# Reading a minibinder's interface with DNA polymerase III subunit chi

The surface this binder covers is mostly loop, with aromatic and aliphatic side chains lying among several aspartates. It belongs to DNA polymerase III subunit chi from Burkholderiales. The binder, 63 residues long, meets it with its second and third helices.

Target sequence: MTATRVDFHTQVNDKIHYSCRLIRKARAANCRIIVLIDNQEQAKILDQALWSLSDADFLPHLMLNDPLARHTPILIATEINQDQELPHRDLLLNLSHQVPVNFAEFNRVIEVVAKEERDAAEARLRFRQYQQFGVKPSHTIASTT

Starting binder: MSEKALRKFGKNPKTPPEVRKAMKSLYKMFRQTDDEDEEEVIEKVLIELNAKLEELMEEEANQ

Predicted complex (target, then binder):
């Protein structure tokens, strides 16, 4: 089986806005997404951003622990437990400070890293963690494209 | 909205944008309801709409 692909998108100006663009692109390719984000306050901001799209472009989304999670292509989580059955395996979009221990269950992980030095420093730690797990992560500078 | 009306609402959309609009309305209703019977009906209609969306998108790809 193919190992999980990990891509770091760095120097992002607005993590939420950039994530909405990534989610739209992934959904156009029929990928199902789990978004891992630090806390409920940030999860609410992402939720509102996804709702602000036009009705014709609506991106269906719920929290991972919702009863309808299995039937909803975009799921938002503030934590992912190692023994949790995940309904989606296509893409993990990581906006959090952690690497979930079960990241390898996904086909692809996208790490979104802001310009701020604190976020970048934390991301360098996660980059090393992926390497320690045997992954060779890629790096793309988001703001130049 | 009654069960009969919800099921008819799920069958009316004919294009991908119409299906997405209907799905948005149903997700909004799902968030607002405390009625487990209504939640169950909404879930069933959303499963049907998602399958319809996939079918319609597949038809467009084959043109």
């Amino acid at each position: 089986m193919t190992a999980t692909r990990v891509d770091f998108h760095t120097q992002v100006n607005d993590k939420i806005h950039y994530s909405c663009r990534l989610i739209r692109k992934a959904r156009a390719a029929n990928c199902r997404i789990i978004v891992l984000i630090d806390n409920q306050e940030q999860a609410k901001i992402l939720d509102q951003a996804l709702w602000s799209l036009s009705d014709a472009d609506f991106l269906p989304h719920l929290m991972l622990n919702d009863p309808l999670a299995r039937h909803t292509p975009i799921l938002i989580a503030t934590e992912i437990n190692q023994d949790q059955e995940l309904p989606h395996r296509d893409l993990l979009l990581n906006l959090s400070h952690q690497v979930p221990v079960n990241f390898a269950e996904f086909n692809r992980v996208i790490e979104v890293v802001a310009k701020e030095e604190r976020d970048a420093a934390e991301a360098r730690l996660r980059f090393r963690q992926y390497q320690q797990f045997g992954v060779k992560p890629s790096h793309t500078i988001a703001s130049t494209t | 909205m009654s069960e009969k009306a919800l099921r008819k609402f799920g069958k009316n959309p004919k294009t991908p944008p119409e299906v997405r609009k209907a799905m948005k309305s149903l997700y909004k209703m799902f968030r607002q309801t405390d009625d487990e019977d209504e939640e169950e009906v909404i879930e069933k209609v959303l499963i049907e709409l998602n399958a319809k969306l996939e079918e319609l998108m597949e038809e467009e790809a084959n043109q």

Every structure here is computed, and every effect is judged from how a predicted interface rates, with nothing measured. All mutations are in the binder. Each mutant is built on the running best, initially the starting design, and replaces it only by ranking higher.

## Helix 2 and the region around target W51

Is binding to the target preserved in the R20→I + K24→F + R31→L mutant? No, it is predicted to fall sharply, and the mutant cannot be placed reliably. Binder K24 forms a salt bridge with target D55, binder R31 forms one with target D47, and binder R20 lies against target A56 and D57. Hydrophobic replacements probably leave these aspartates poorly partnered.

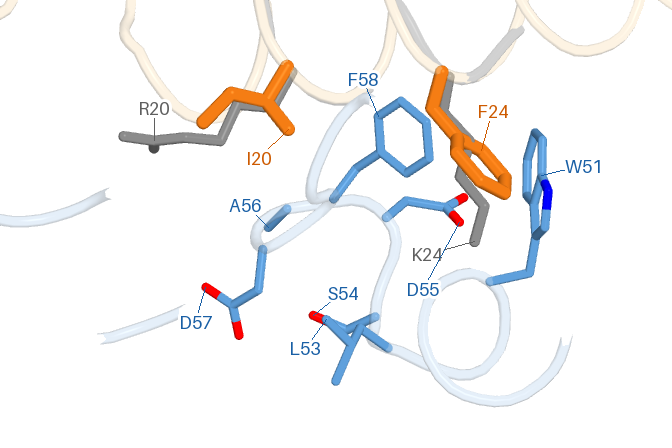
K24→F and R20→I laid onto the earlier pose near target W51, D55 and D57, with old side chains gray, new ones orange and target residues blue. In every panel, a dashed line is a polar contact in that particular model; the text goes by what most predictions agree on, which may be fewer bonds.

Would the binder bind better or worse after R20→K + K24→V + K28→E? Much worse, by prediction, with no dependable pose. Binder K24 also hydrogen-bonds to the backbone of target W51 and L53, which a valine side chain cannot do. Binder K28 rests on target W51, and glutamate there brings negative charge toward an already acidic surface.

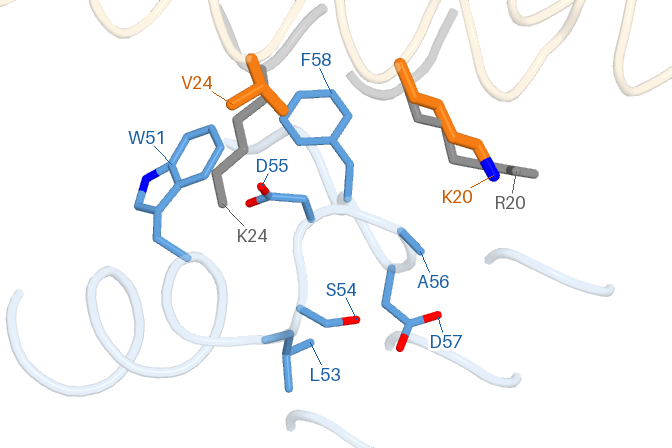
K24→V and R20→K beside target W51, L53, D55 and D57.

Compare the R20→E + R31→K mutant with the running best: which is expected to bind more tightly? The running best, by far, and the mutant's placement is uncertain. Lysine keeps the charge of binder R31 but lacks the branched guanidinium that reaches both target D47 and H61. Glutamate at 20 may also repel target D57.

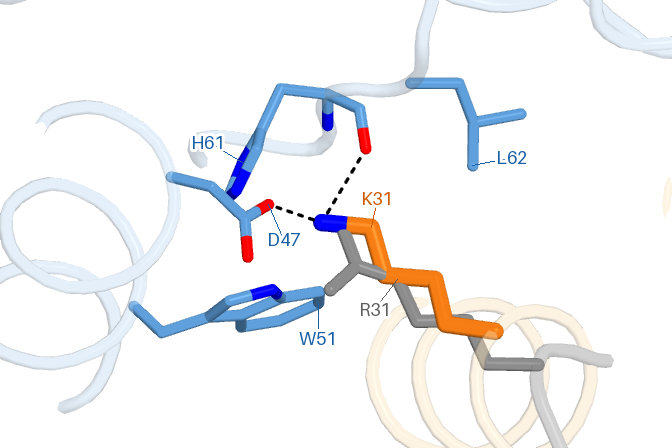
R31→K near target D47, W51 and H61.

Where does the Y27→H + R31→A mutant land relative to the running best? Far below it in the prediction, without a credible pose. Binder Y27 nestles among target W51, F58, P60 and L62 and hydrogen-bonds to target T72. Histidine would likely fill that hollow less well, while alanine removes the polar reach of binder R31.

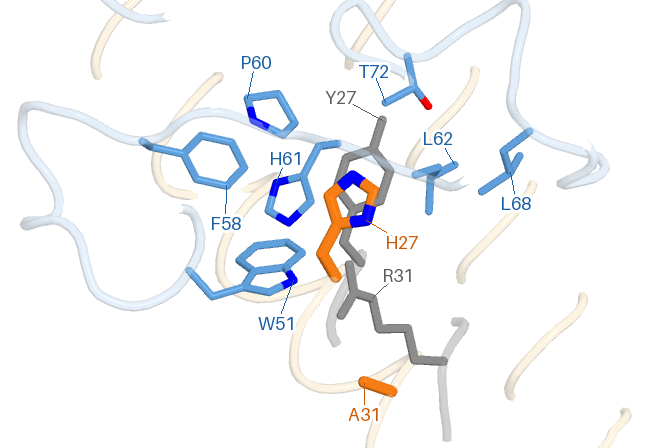
Y27→H and R31→A among target W51, F58, H61 and T72.

Does binding survive R20→Q + K24→S + K28→Y? It is predicted to be greatly reduced, and no pose can be trusted. Serine is polar, but probably too short to lie along target W51 and F58 as binder K24 does. All three replaced residues are also positive, so charge may matter too.

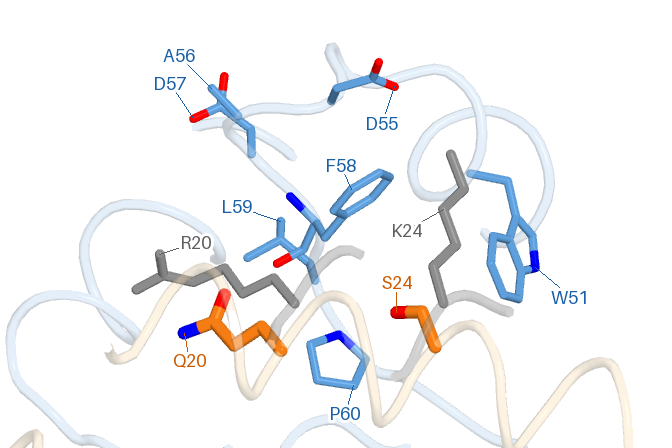
K24→S and R20→Q near target W51, D55, D57 and F58.

Would binding be better or worse after P17→A + R20→H? Much worse, the prediction suggests, with the pose unresolved. Both original residues touch target A56. Histidine is shorter than arginine and mostly neutral, so it may suit neighboring target D57 poorly, though losing proline could also alter the start of helix 2.

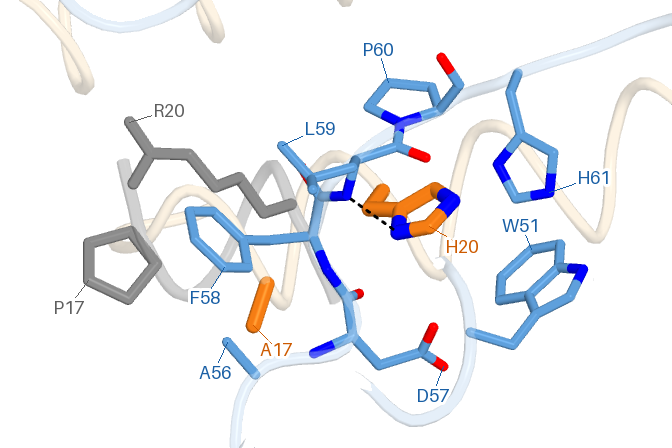
R20→H and P17→A beside target A56 and D57.

Which should bind more tightly, the M23→I + R31→V mutant or the running best? The running best, by a wide computed margin; the mutant finds no convincing placement. Binder M23 leans on target P60. Both replacements branch close to the backbone, which helices tend to dislike, and valine cannot supply the salt bridge to target D47.

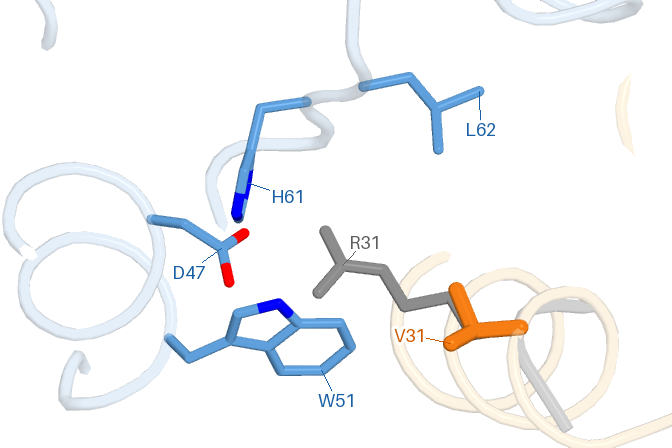
R31→V laid onto the earlier pose near target D47, W51 and H61.

## The patch around target L68

Where does the F30→M + E43→Y mutant land? Far below the running best in predicted binding, with no reliable pose. Binder F30 lies against target D66 and L68, and binder E43 against target L68 and H71. Losing one ring and adding another may spoil the fit around that leucine.

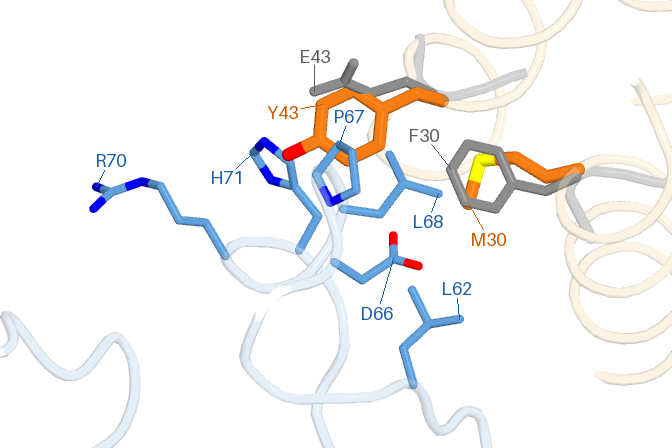
E43→Y and F30→M laid onto the earlier pose around target D66, L68 and H71.

Is binding preserved with K21→E + L46→P + I47→M? No, the predicted loss is large and the placement doubtful. Binder K21 sits against target D55, binder L46 grazes target L68, and binder I47 meets target H71. Proline probably disrupts helix 3, and glutamate would face a like charge.

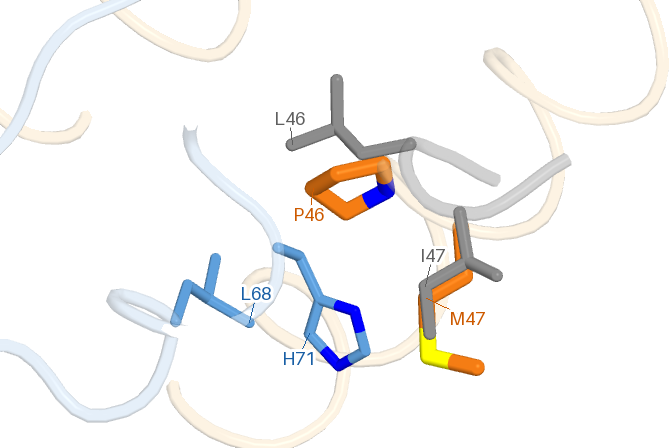
I47→M and L46→P near target L68 and H71.

Would the binder bind better or worse after F30→Y + E54→D? Much better, by prediction, and this becomes the running best. Binder Y30 keeps the phenylalanine's contacts, also reaches target L62, and hydrogen-bonds to target D66. On helix 3, binder E54 has no consistent partner, whereas D54 forms salt bridges with target R27 and R32. Either mutation, or both, could account for the gain.

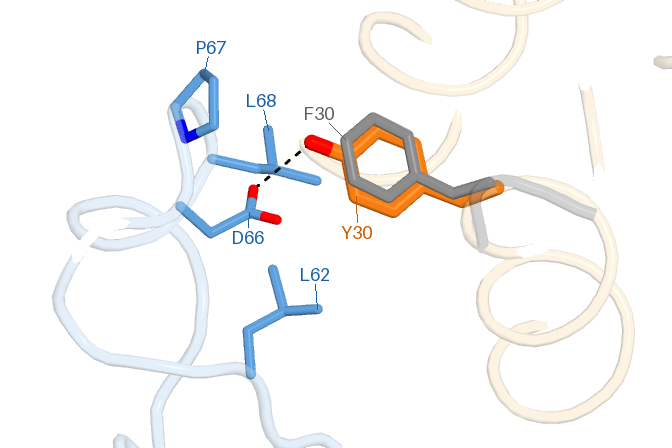
F30→Y beside target L62, D66 and L68.

Compare the K21→Q + Y27→F + L46→I mutant with the running best: which is the tighter predicted binder? The running best, by far. Binder F27 keeps the tyrosine's neighbors but cannot hydrogen-bond to target T72. Position 21 loses a backbone hydrogen bond to target D55, and I46 only brushes target L68, which L46 contacts firmly. These small losses plausibly add up.

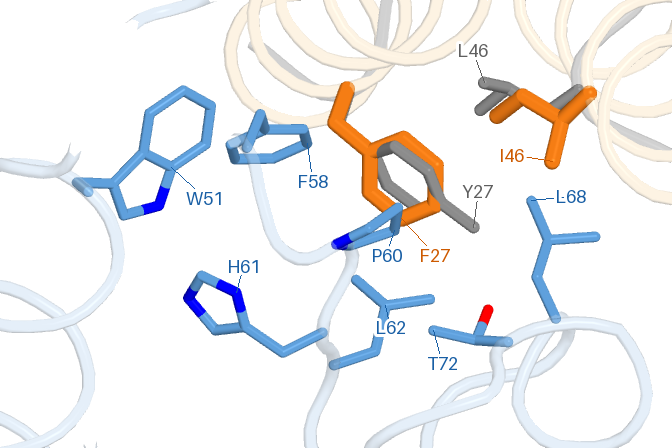
Y27→F and L46→I among target W51, F58, L68 and T72.

Where does the K21→S + Y27→F + Y30→L mutant fall? Far below the running best, as computed. Binder S21 keeps the backbone bond to target D55, but both tyrosine hydrogen bonds vanish, and L30 makes no lasting contact. Binder R31, though unchanged, loses its hydrogen bonds to target H61, suggesting that the tyrosines help seat the helix.

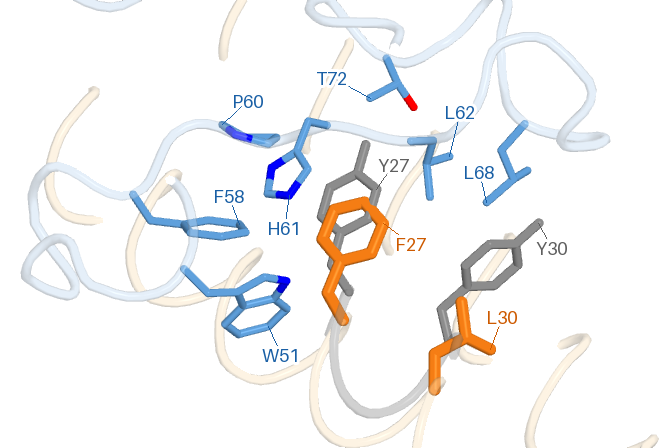
Y27→F and Y30→L near target W51, L62, L68 and T72.

## Around target F58 and P60

Does binding hold up with R20→I + M23→F + M57→I? No, it is predicted to drop steeply, leaving the pose in doubt. In the running best, binder R20 and M23 both touch target F58, while binder M57 meets target A28 and N30. A rigid ring at 23 may crowd the loop, and isoleucine at 20 offers target D57 no charge.

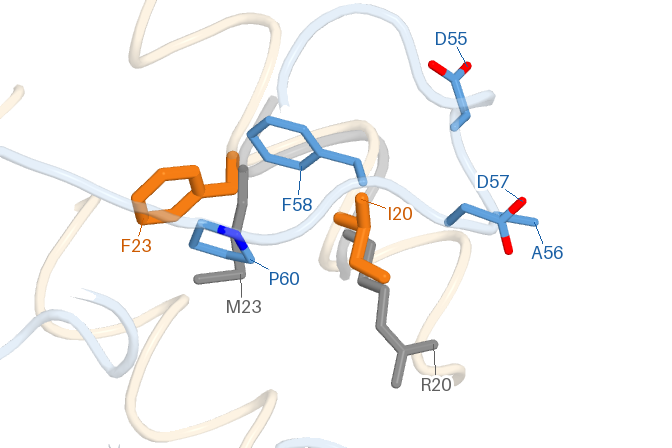
R20→I and M23→F beside target D57, F58 and P60.

Would binding be better or worse after M23→G + R31→V + E43→A? Much worse, apparently, with no trustworthy modelled pose. All three side chains shrink, presumably giving up contact with target F58 and P60, the D47 salt bridge, and contact with L68, respectively. Glycine may also loosen helix 2.

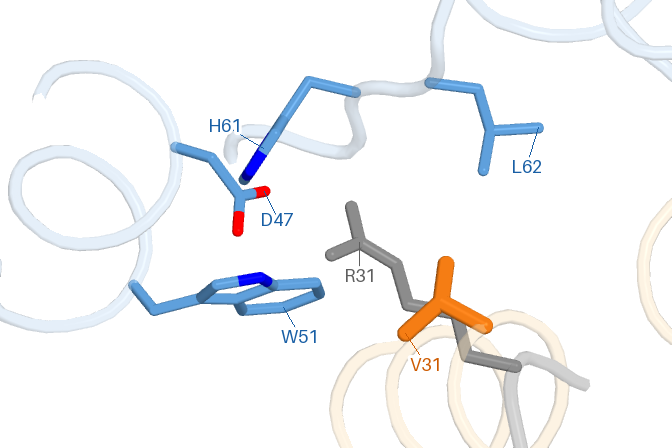
R31→V near target D47, W51 and H61.

Which is expected to bind more tightly, the P17→D + R20→A mutant or the running best? The running best, by a long way. Both positions leave target A56: binder D17 skims target D57 and F58, and binder A20 meets target F58 and P60. Farther along, binder K21 and R31 lose hydrogen bonds to the target backbone, and binder K28 leaves target W51, as though the helix has shifted.

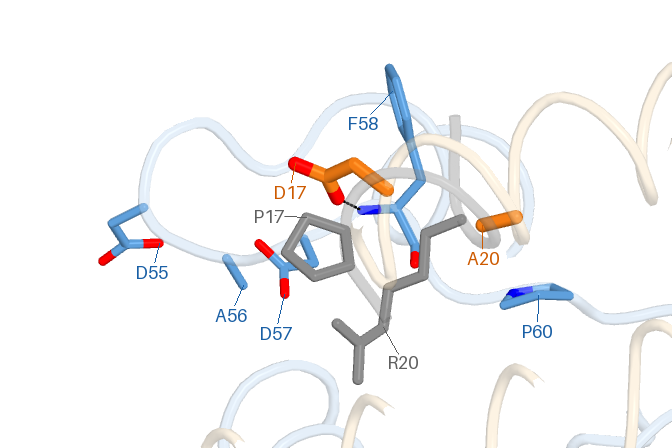
R20→A and P17→D near target A56, D57, F58 and P60.

Where does the R20→V + K24→N + Y27→D mutant land? Far below the running best in the prediction, and its position is unsettled. Aspartate puts a charge where binder Y27 fills a largely hydrophobic hollow, and asparagine cannot reproduce the salt bridge from binder K24 to target D55.

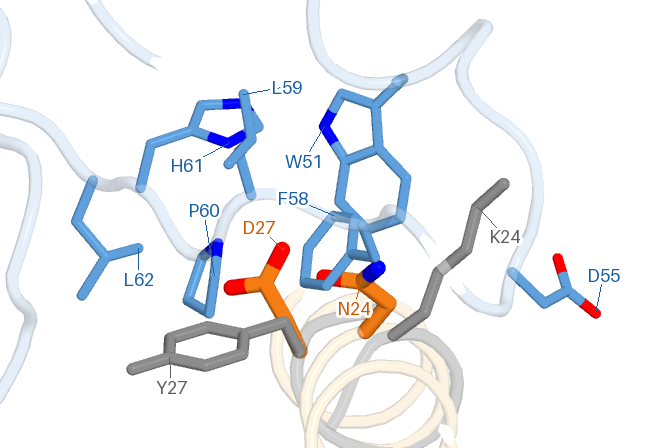
Y27→D and K24→N laid onto the earlier pose near target W51, D55, F58 and P60.

## The rim of the interface

Is binding preserved in the E3→P + M23→L + N50→V mutant? Preserved and improved, by prediction, so it becomes the running best. Binder L23 retains methionine's contacts with target F58 and P60. Binder V50 trades asparagine's hydrogen bond to the backbone of target H71 for glancing contact with H71 and P73. Position 3 has no regular target contact before or after. The contacts do not explain this gain.

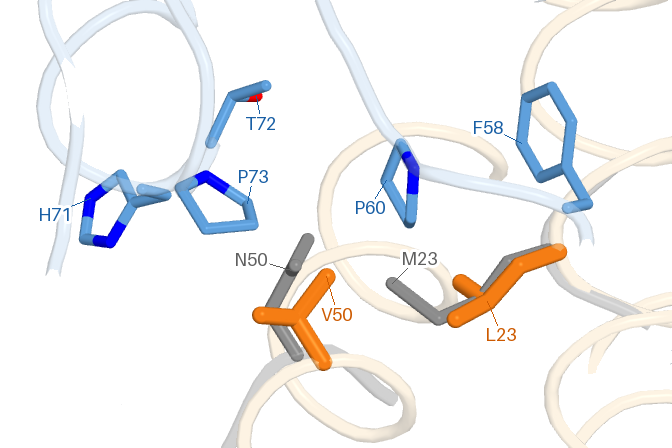
M23→L and N50→V near target F58, P60, H71 and P73.

Would the binder bind better or worse after N12→K + M57→I + A61→L? Better, as modelled, and these mutations are kept. Binder L61 reaches target A29, where alanine has no steady contact, and position 57 moves from target A28 to N30. Binder V50 settles against target P73, while position 12 stays off the interface. Wider hydrophobic coverage is a plausible cause. M57→I also appears in an earlier mutant that ranks far lower, so its own effect is unclear.

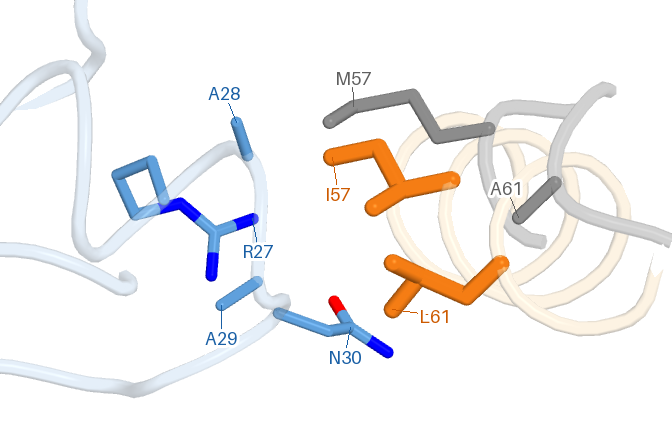
M57→I and A61→L beside target A28, A29 and N30.

## What this target wants

That mutant is the overall best, ranking far above the start with a confidently predicted interface. It carries E3→P + N12→K + M23→L + F30→Y + N50→V + E54→D + M57→I + A61→L.

Final binder: MSPKALRKFGKKPKTPPEVRKALKSLYKMYRQTDDEDEEEVIEKVLIELVAKLDELIEEELNQ

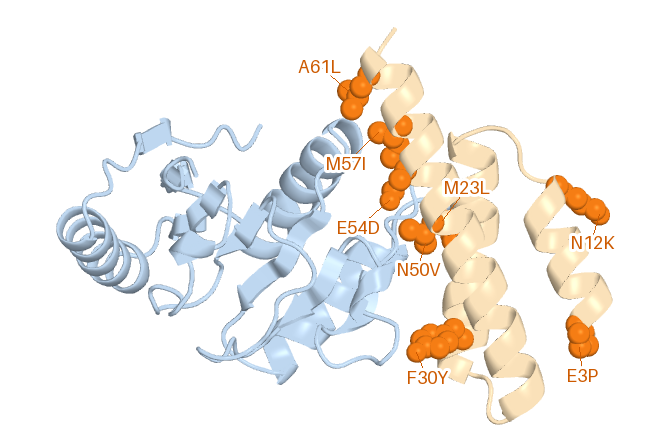
The final complex, with the target pale blue, the binder pale orange and side chains that differ from the start as orange spheres.

No mutation is tested alone, so these preferences are inferred. On helix 2, the predictions favor long, positive side chains: R20 beside target D57, K24 paired with target D55, and R31 bridging target D47 and H61. They favor tyrosines at 27 and 30, whose rings cover hydrophobic surface while their hydroxyls reach target T72 and D66, and a medium-sized hydrophobic residue such as leucine at 23.

On helix 3, the favored design has aspartate at 54 facing target R27, with aliphatic residues at 46, 47, 50, 57 and 61 along the rim. The predictions argue against shortening or neutralizing the basic residues of helix 2, adding acids near the target's aspartates, stripping the tyrosine hydroxyls, or putting proline or glycine in the middle of a contacting helix.